The target is adenine phosphoribosyltransferase from unclassified Crocinitomicaceae: MEDALKTAIQDVPDFPQAGVVFKDLSPVWANPNLRAKAVSAVAEWIQSTGSTPTAIAGIESRGFLMGISLADRLNVPFVALRKAGKLPGPTVSESYELEYGTAVLECQVGAFDSSDEVLIHDDVLATGGTAAAGAALVNRSGAQLWGFSFLMSLNVLNGSERLQAKCPAARFHSLLSV

The starting design is a 72-residue minibinder: GESLEEKAKKLVKALAKYLDIKEVAKYRKGDKVIVIIVTSDGVIYIFEIDPNTNVDEDDEDFLKLLEEIAKQ

Folding the sequences together gives this model.
């Protein structure tokens, strides 16, 4: 699995301009066989823990892609976690710091209940700030964090260590670490 | 001249006008600062900033970069 993902997710140097490197995850979504195997690998990891989350929360927007496929595989609800201002009705929000600014993540009031154990899914783990905000939203909604799942982790940024420090009881999985 | 940190801040501020930024990180690599930007659409941009990098909006190469980003 990891070698197939590494092959599919290659650096595109000098795009859109010289001196810029672009990482494109689109080949994973475009390949039905690779995509199905990636979802199966996450489902197998979940099964290996001996526990099953009651809901999947996907982080906007690429976390929706595999997140909803995973929710369908597990036959559980999917909940969208979005940037502020994109969800109708009353919301719960959580701000988090960026290197040079702040951002806000929201979910709808009532998206979870007190019996929910939520797996947070996103395509990329960078610093862990977005995922940690997602965990805070789950807890503030009265639910419990089950764990995290990522397609790709950027090792140089130490996001997995930061998430494990903030959420020591949470399960953690990444299909690819680069 | 401007520090690498000031250049990184200017870069991110300019890109934020066109990109829906989910996460920003940086680290030093020799005499360069590497800036990683993850967009909400799941795109990852990796920029190298050195003492010769020009991030002023009146610089032709930087303006062209912003225009290419805006097309995305």
């Amino acid at each position: 699995m990891e070698d197939a993902l590494k092959t599919a997710i290659q650096d595109v140097p000098d795009f859109p301009q010289a001196g810029v490197v672009f990482k494109d995850l689109s080949p994973v979504w475009a390949n039905p066989n690779l995509r199905a195997k990636a979802v199966s690998a996450v489902a197998e990891w979940i099964q290996s823990t001996g526990s099953t989350p009651t809901a999947i929360a996907g982080i906007e927007s690429r976390g929706f892609l595999m997140g909803i496929s995973l929710a369908d595989r597990l036959n559980v609800p999917f909940v969208a976690l979005r940037k502020a201002g994109k969800l109708p009705g009353p919301t719960v929000s959580e701000s988090y710091e960026l290197e040079y600014g702040t951002a806000v993540l929201e979910c709808q009031v009532g998206a979870f209940d007190s019996s929910d154990e939520v797996l947070i899914h996103d395509d990329v783990l960078a610093t862990g700030g977005t995922a940690a905000a997602g965990a805070a939203l789950v807890n503030r909604s009265g639910a419990q964090l089950w764990g995290f799942s990522f397609l790709m982790s950027l090792n140089v940024l130490n996001g997995s260590e930061r998430l494990q420090a903030k959420c020591p009881a949470a399960r953690f999985h990444s299909l690819l670490s680069v | 001249g401007e520090s690498l940190e000031e250049k990184a801040k200017k870069l991110v501020k300019a890109l934020a006008k066109y990109l829906d930024i989910k996460e920003v990180a940086k680290y030093r690599k020799g005499d360069k600062v590497i800036v990683i930007i993850v967009t909400s659409d799941g795109v990852i941009y990796i920029f190298e900033i050195d003492p010769n990098t020009n991030v002023d909006e009146d610089d032709e190469d930087f303006l062209k970069l912003l225009e290419e980003i805006a097309k995305q």

The binder's third strand pairs with the target strand spanning Val20 to Asp24, and its second helix lies against the target loop around Pro16. Its first strand reaches a polar region containing target Asp122 and Thr127, and also covers the hydrophobic target residues Val156 and Leu157. All structures and binding outcomes here are computed, not measured. Each mutant alters the parent sequence, meaning the best binder so far.

Does E23K with V24R weaken the interaction with the target? In the binder's first strand, Glu23 hydrogen-bonds to target Thr127, Gly129 and Thr130, while Val24 touches target Glu99.

Yes, the predicted interaction weakens, and the parent sequence stays. The mutant cannot be placed reliably, so its contacts are unknown. Lysine probably cannot replace a carboxylate that accepts hydrogen bonds, though V24R may share the blame.

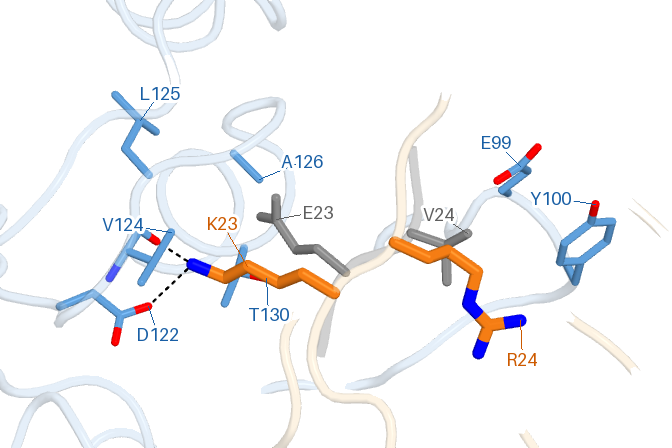
E23K and V24R are shown near target Glu99 and Thr130, with old side chains gray, new ones orange and target residues blue. Only one of the repeated predictions is pictured each time, with dashes for its possible hydrogen bonds; the text follows the consensus of the predictions, so the two can differ.

Would A25N with I44W leave the target more firmly bound? Binder Ala25 touches target Leu157, while Ile44, in the third strand, pairs with the backbone of target Lys23 and rests against target Val124.

No, the modelled hold is far less firm, and both mutations are dropped. Again no reliable arrangement emerges. Tryptophan may be too bulky for its place, and polar asparagine may suit a leucine neighbour poorly.

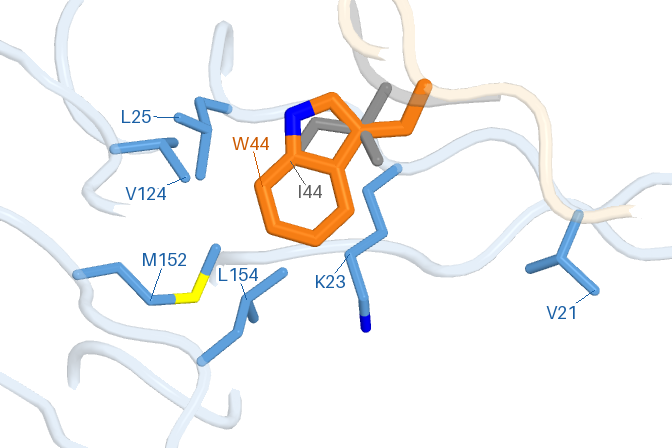
I44W is shown with target Lys23, Val124 and Met152.

Does the mutant carrying D20Y and Y45M outperform the parent sequence? Binder loop residue Asp20 forms salt bridges with target Lys83 and Lys86, and third-strand Tyr45 lies against target Pro16 and Phe22.

No, they are predicted to bind alike, so the parent sequence stands. Tyr20 touches target Lys83 without a salt bridge, and Met45 only grazes target Val21. The contacts do not explain why these losses cost so little.

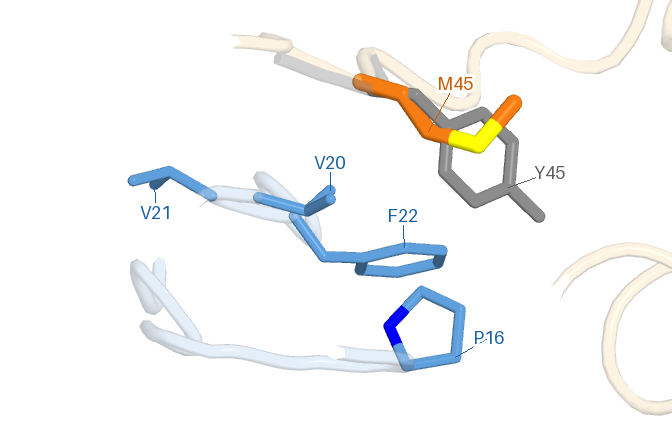
Y45M is shown with target Pro16, Val21 and Phe22.

What verdict would you give S40E with D41G? In the binder loop before the third strand, Ser40 and Asp41 hydrogen-bond through their backbones to target Ser61 and Arg62, respectively.

Favourable; predicted binding goes up, and both mutations are kept. Glu40 adds a salt bridge to target Lys83, while Gly41 preserves the backbone bond. The new charge pair, perhaps helped by glycine's flexibility, seems to outweigh binder Glu23 losing its bonds to target Gly129 and Thr130.

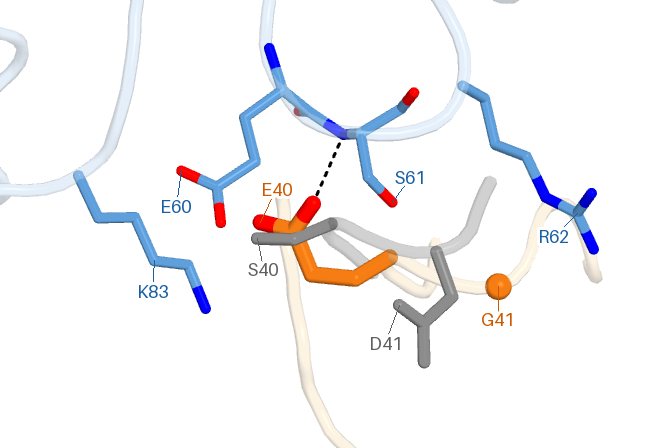
S40E and D41G are shown with target Ser61, Arg62 and Lys83.

Does V43A with E68M weaken the interaction? Val43, in the binder's third strand, touches target Phe22, and Glu68, in its second helix, touches target Pro16.

No, the computed interaction is essentially unaffected, and neither mutation is kept. Ala43 and Met68 retain the same partners, suggesting that a modest nonpolar contact suffices at each position.

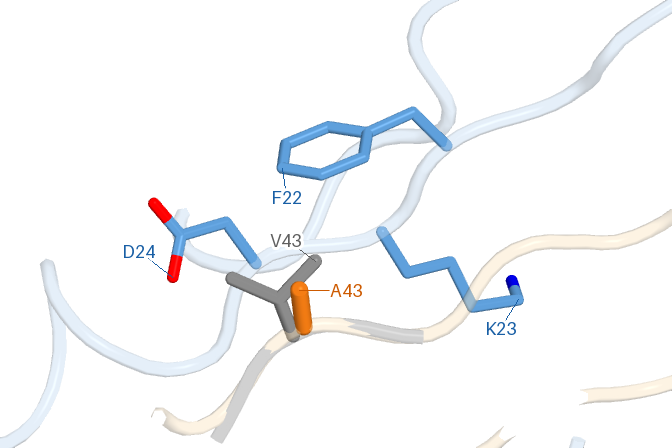
V43A is shown with target Phe22 and Asp24.

Is the target held more firmly after K22H with L65R? Binder Lys22, in the first strand, forms salt bridges with target Asp122 and Asp123 and bonds to the backbone of target Glu60. Second-helix Leu65 contacts target Pro16 and Gln17.

No, it is held about as firmly in the prediction, so the parent sequence remains. His22 only brushes its surroundings, while Arg65 adds a hydrogen bond to target Gln17. A gain may offset a loss, or neither may matter much.

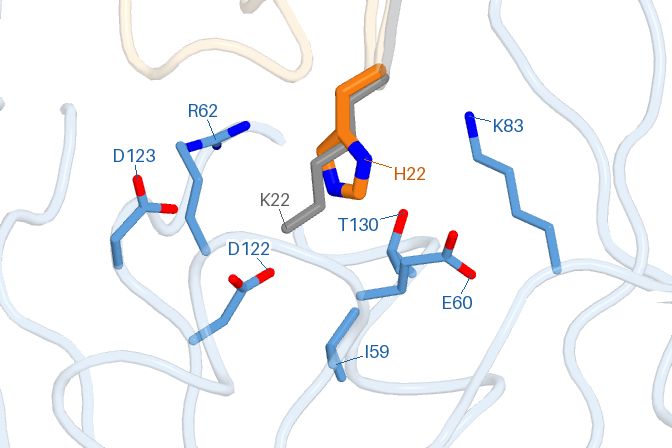
K22H is shown with target Glu60, Asp122 and Asp123.

Does the mutant with Y27E and I69F outperform the parent sequence? The binder's first-strand Tyr27 rests on target Val156, and its second-helix Ile69 now scarcely reaches target Pro16.

No, it underperforms in predicted binding and is set aside. Glu27 still touches target Val156, and Phe69 settles against target Pro16. Placing a charge beside a hydrophobic patch is a plausible cost, although the two effects are not separated.

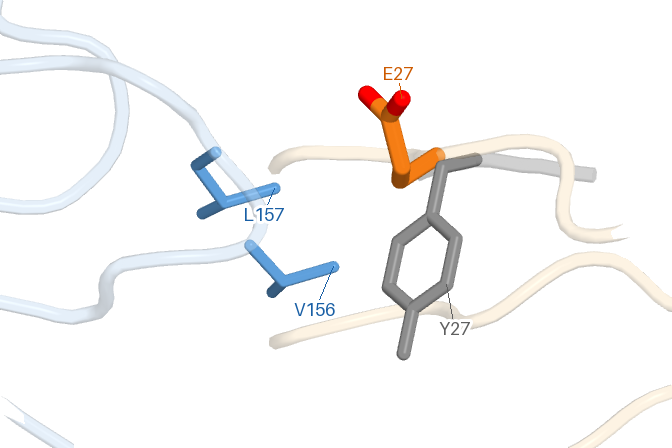
Y27E is shown with target Val156 and Leu157.

How would you judge G42S with F47I? Binder loop residue Gly42 shares a backbone hydrogen bond with target Leu25, and third-strand Phe47 covers target Val20.

Favourably; computed binding rises, and both join the parent sequence. Ser42 keeps the backbone bond, adds a hydrogen bond to target Asp24 and touches target Ser26 and Trp29. Ile47 still covers target Val20. Serine's small hydroxyl group plausibly suits the nearby carboxylate, but either mutation could contribute.

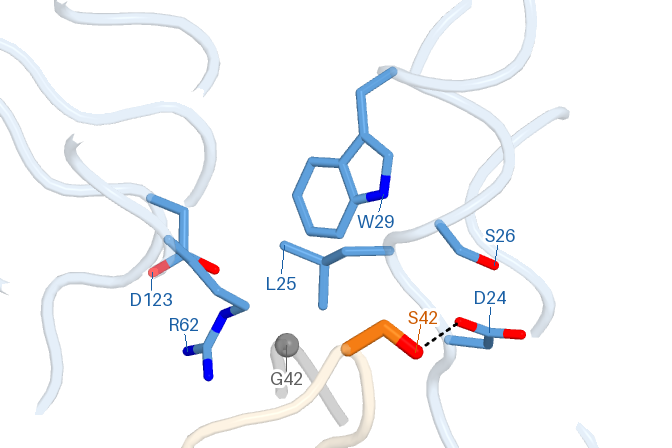
G42S is shown with target Asp24, Leu25, Ser26 and Trp29.

Does E40D with E48Y weaken the interaction? Binder Glu40 both leans on target Lys83 and forms a salt bridge with it. Third-strand Glu48 lies against target Gly19 and pairs with its backbone.

Yes, the modelled interaction weakens, so both glutamates stay. Asp40 retains the salt bridge and Tyr48 the backbone bond, but each loses its close packing. Glutamate's extra methylene at position 40 may offer something that charge alone does not.

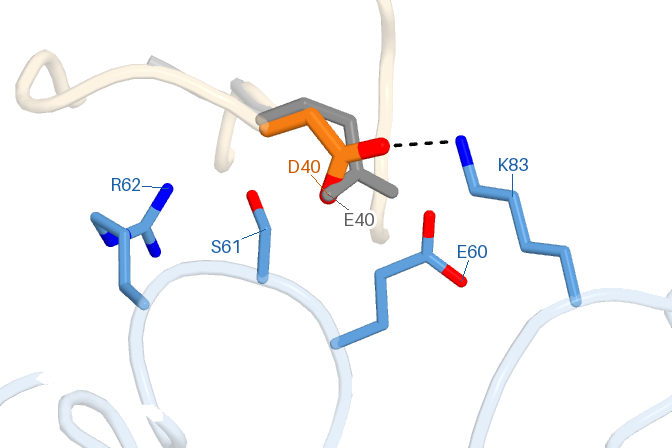
E40D is shown with target Ser61, Arg62 and Lys83.

Would Y45F with I46F hold the target more firmly than the parent sequence does? On the binder's third strand, Tyr45 touches target Phe22, while Ile46 touches target Lys23 and pairs with the backbone of target Val21.

Yes, far more firmly by prediction, and both are carried forward. Phe45 stays on target Phe22, and Phe46 keeps the backbone bond while contacting target Val21, Lys23 and Leu154. Binder Phe62, in the second helix, also comes to rest on target Pro16, Gln17 and Val20. The pair probably allows more nonpolar surface to be buried on both faces of the paired strands.

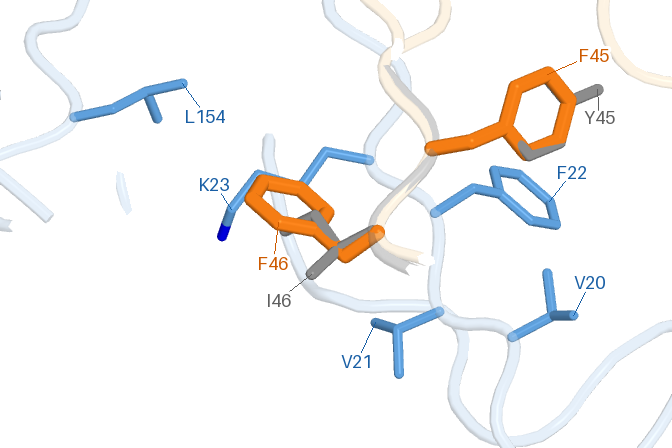
Y45F and I46F are shown with target Val21, Phe22, Lys23 and Leu154.

Does the mutant bearing V12I and V43K outperform the parent sequence? Val12, in the binder's first helix, touches target Tyr100, and binder Val43 touches target Phe22.

No, it is expected to bind less well and is dropped. Both contacts persist, and Lys43 even forms a salt bridge with target Asp24, but binder Phe62 loses its contacts. The new charge pair may be too little compensation for that packing.

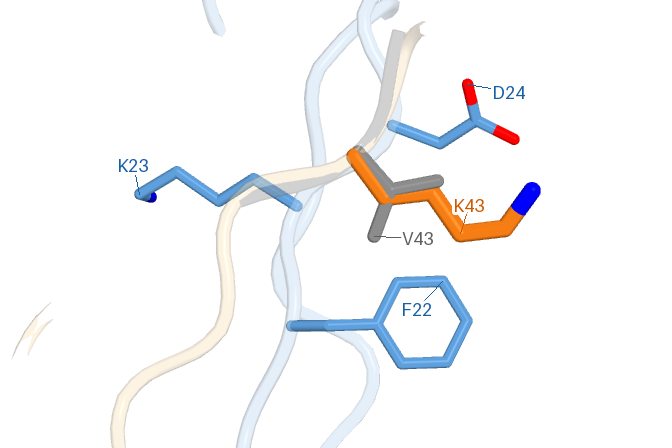
V43K is shown with target Phe22 and Asp24.

What is your verdict on E6Q with A25G? Binder Glu6, in the first helix, has no lasting contact with the target, while Ala25 sits against target Leu157.

Unfavourable; predicted binding goes down, and neither is kept. Gln6 also lacks a steady partner, and Gly25 only skims target Thr127 and Leu157. Binder Glu23 regains hydrogen bonds, but binder Phe62 disengages. Removing alanine's methyl group likely costs packing and may loosen the strand.

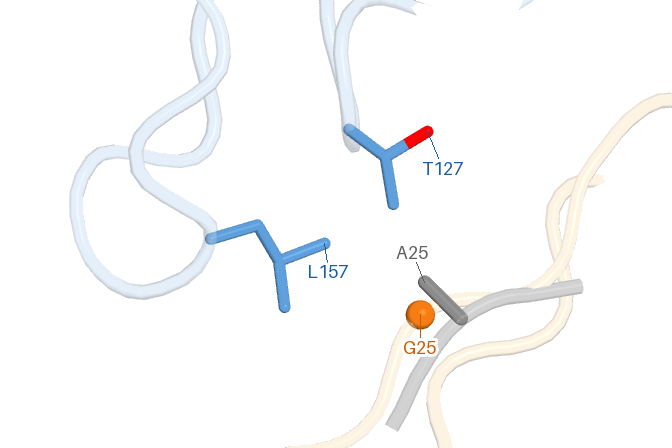
A25G is shown with target Thr127 and Leu157.

Does Y27T with I44Q weaken the interaction? Binder Tyr27 now spans target Val156 and Leu157, and binder Ile44 rests against target Val124.

Yes, it greatly weakens the computed interaction, and the parent sequence stands. Thr27 reaches only target Val156. Gln44 keeps the strand pairing and leaves target Val124 for target Met152, adding hydrogen bonds to target Lys23 and Arg62. Binder Phe62 also loses some contacts. The added bonds probably cannot repay the lost packing and the cost of putting an amide among nonpolar groups.

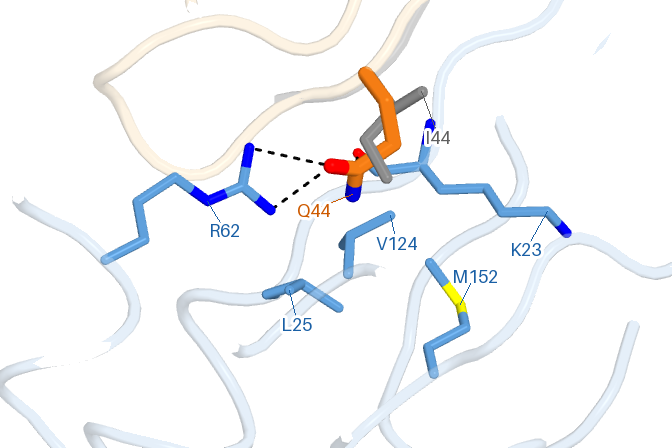
I44Q is shown with target Lys23, Arg62, Val124 and Met152.

Do you think Y27F with L66R leaves the target more firmly bound? Binder Tyr27 covers target Val156 and Leu157, and second-helix Leu66 touches target Pro16.

No, the predicted hold is far less firm, and both are discarded. Phe27 keeps only target Val156, Arg66 finds no stable partner, and binder Phe62 loses its contacts. A charge replacing leucine may unsettle the helix against the target loop, though the missing tyrosine hydroxyl could also matter.

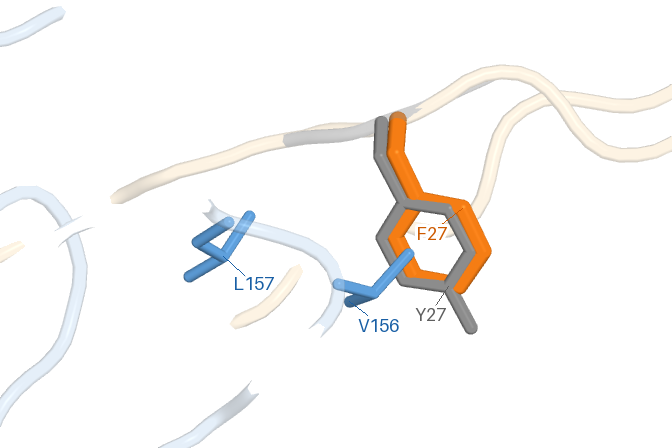
Y27F is shown with target Val156 and Leu157.

Does the mutant combining V43I and F45Y outperform the parent sequence? Binder Val43 and Phe45 both lie against target Phe22.

No, it underperforms in modelled binding and is not adopted. Both new side chains still touch target Phe22, yet binder Phe62 again comes away. The restored hydroxyl or the larger isoleucine may disturb nearby packing, but the direct contacts do not say which.

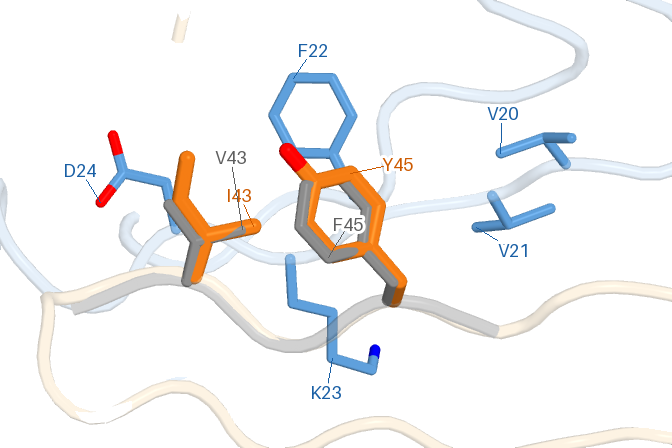
V43I and F45Y are shown with target Val20, Phe22 and Asp24.

The best design overall carries S40E, D41G, G42S, Y45F, I46F and F47I, and is predicted to bind far better than the start, with a confidently modelled interface: GESLEEKAKKLVKALAKYLDIKEVAKYRKGDKVIVIIVTEGSVIFFIEIDPNTNVDEDDEDFLKLLEEIAKQ

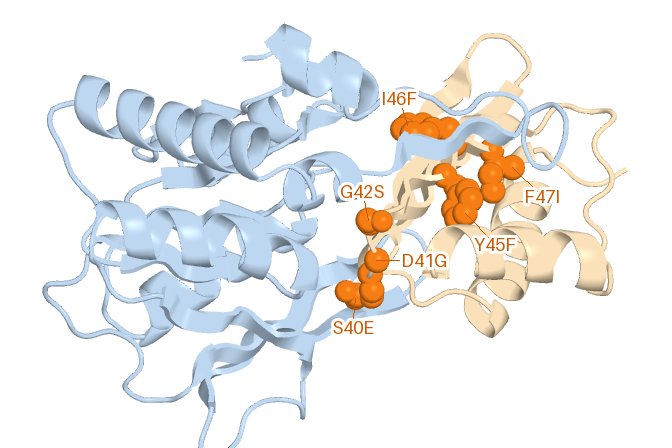
The whole final complex is shown with the target pale blue, the binder pale orange and side chains that differ from the start as orange spheres.

The predictions favour a binder strand that pairs with the target backbone from Gly19 to Lys23 and presents nonpolar side chains: Val43 and Phe45 against target Phe22, Ile44 against target Val124, Phe46 reaching target Leu154, and Ile47 on target Val20. In the preceding binder loop, they favour glutamate at 40 for target Lys83, glycine at 41, and serine at 42 for target Asp24. Binder Ala25 and Tyr27 cover the target's Val156 and Leu157 patch, binder Phe62 and Leu66 supply hydrophobic contact around target Pro16, and binder Glu23 accepts hydrogen bonds from target Thr127.

Because the mutations come in pairs, preferences at single positions remain inferences. The predictions disfavour mutants with tryptophan or glutamine at binder position 44, positive charge at 23, 43 or 66, a shorter acid at 40, or the tested replacements for Ala25 and Tyr27. They also argue against gaining a hydrogen bond or salt bridge at the expense of hydrophobic packing.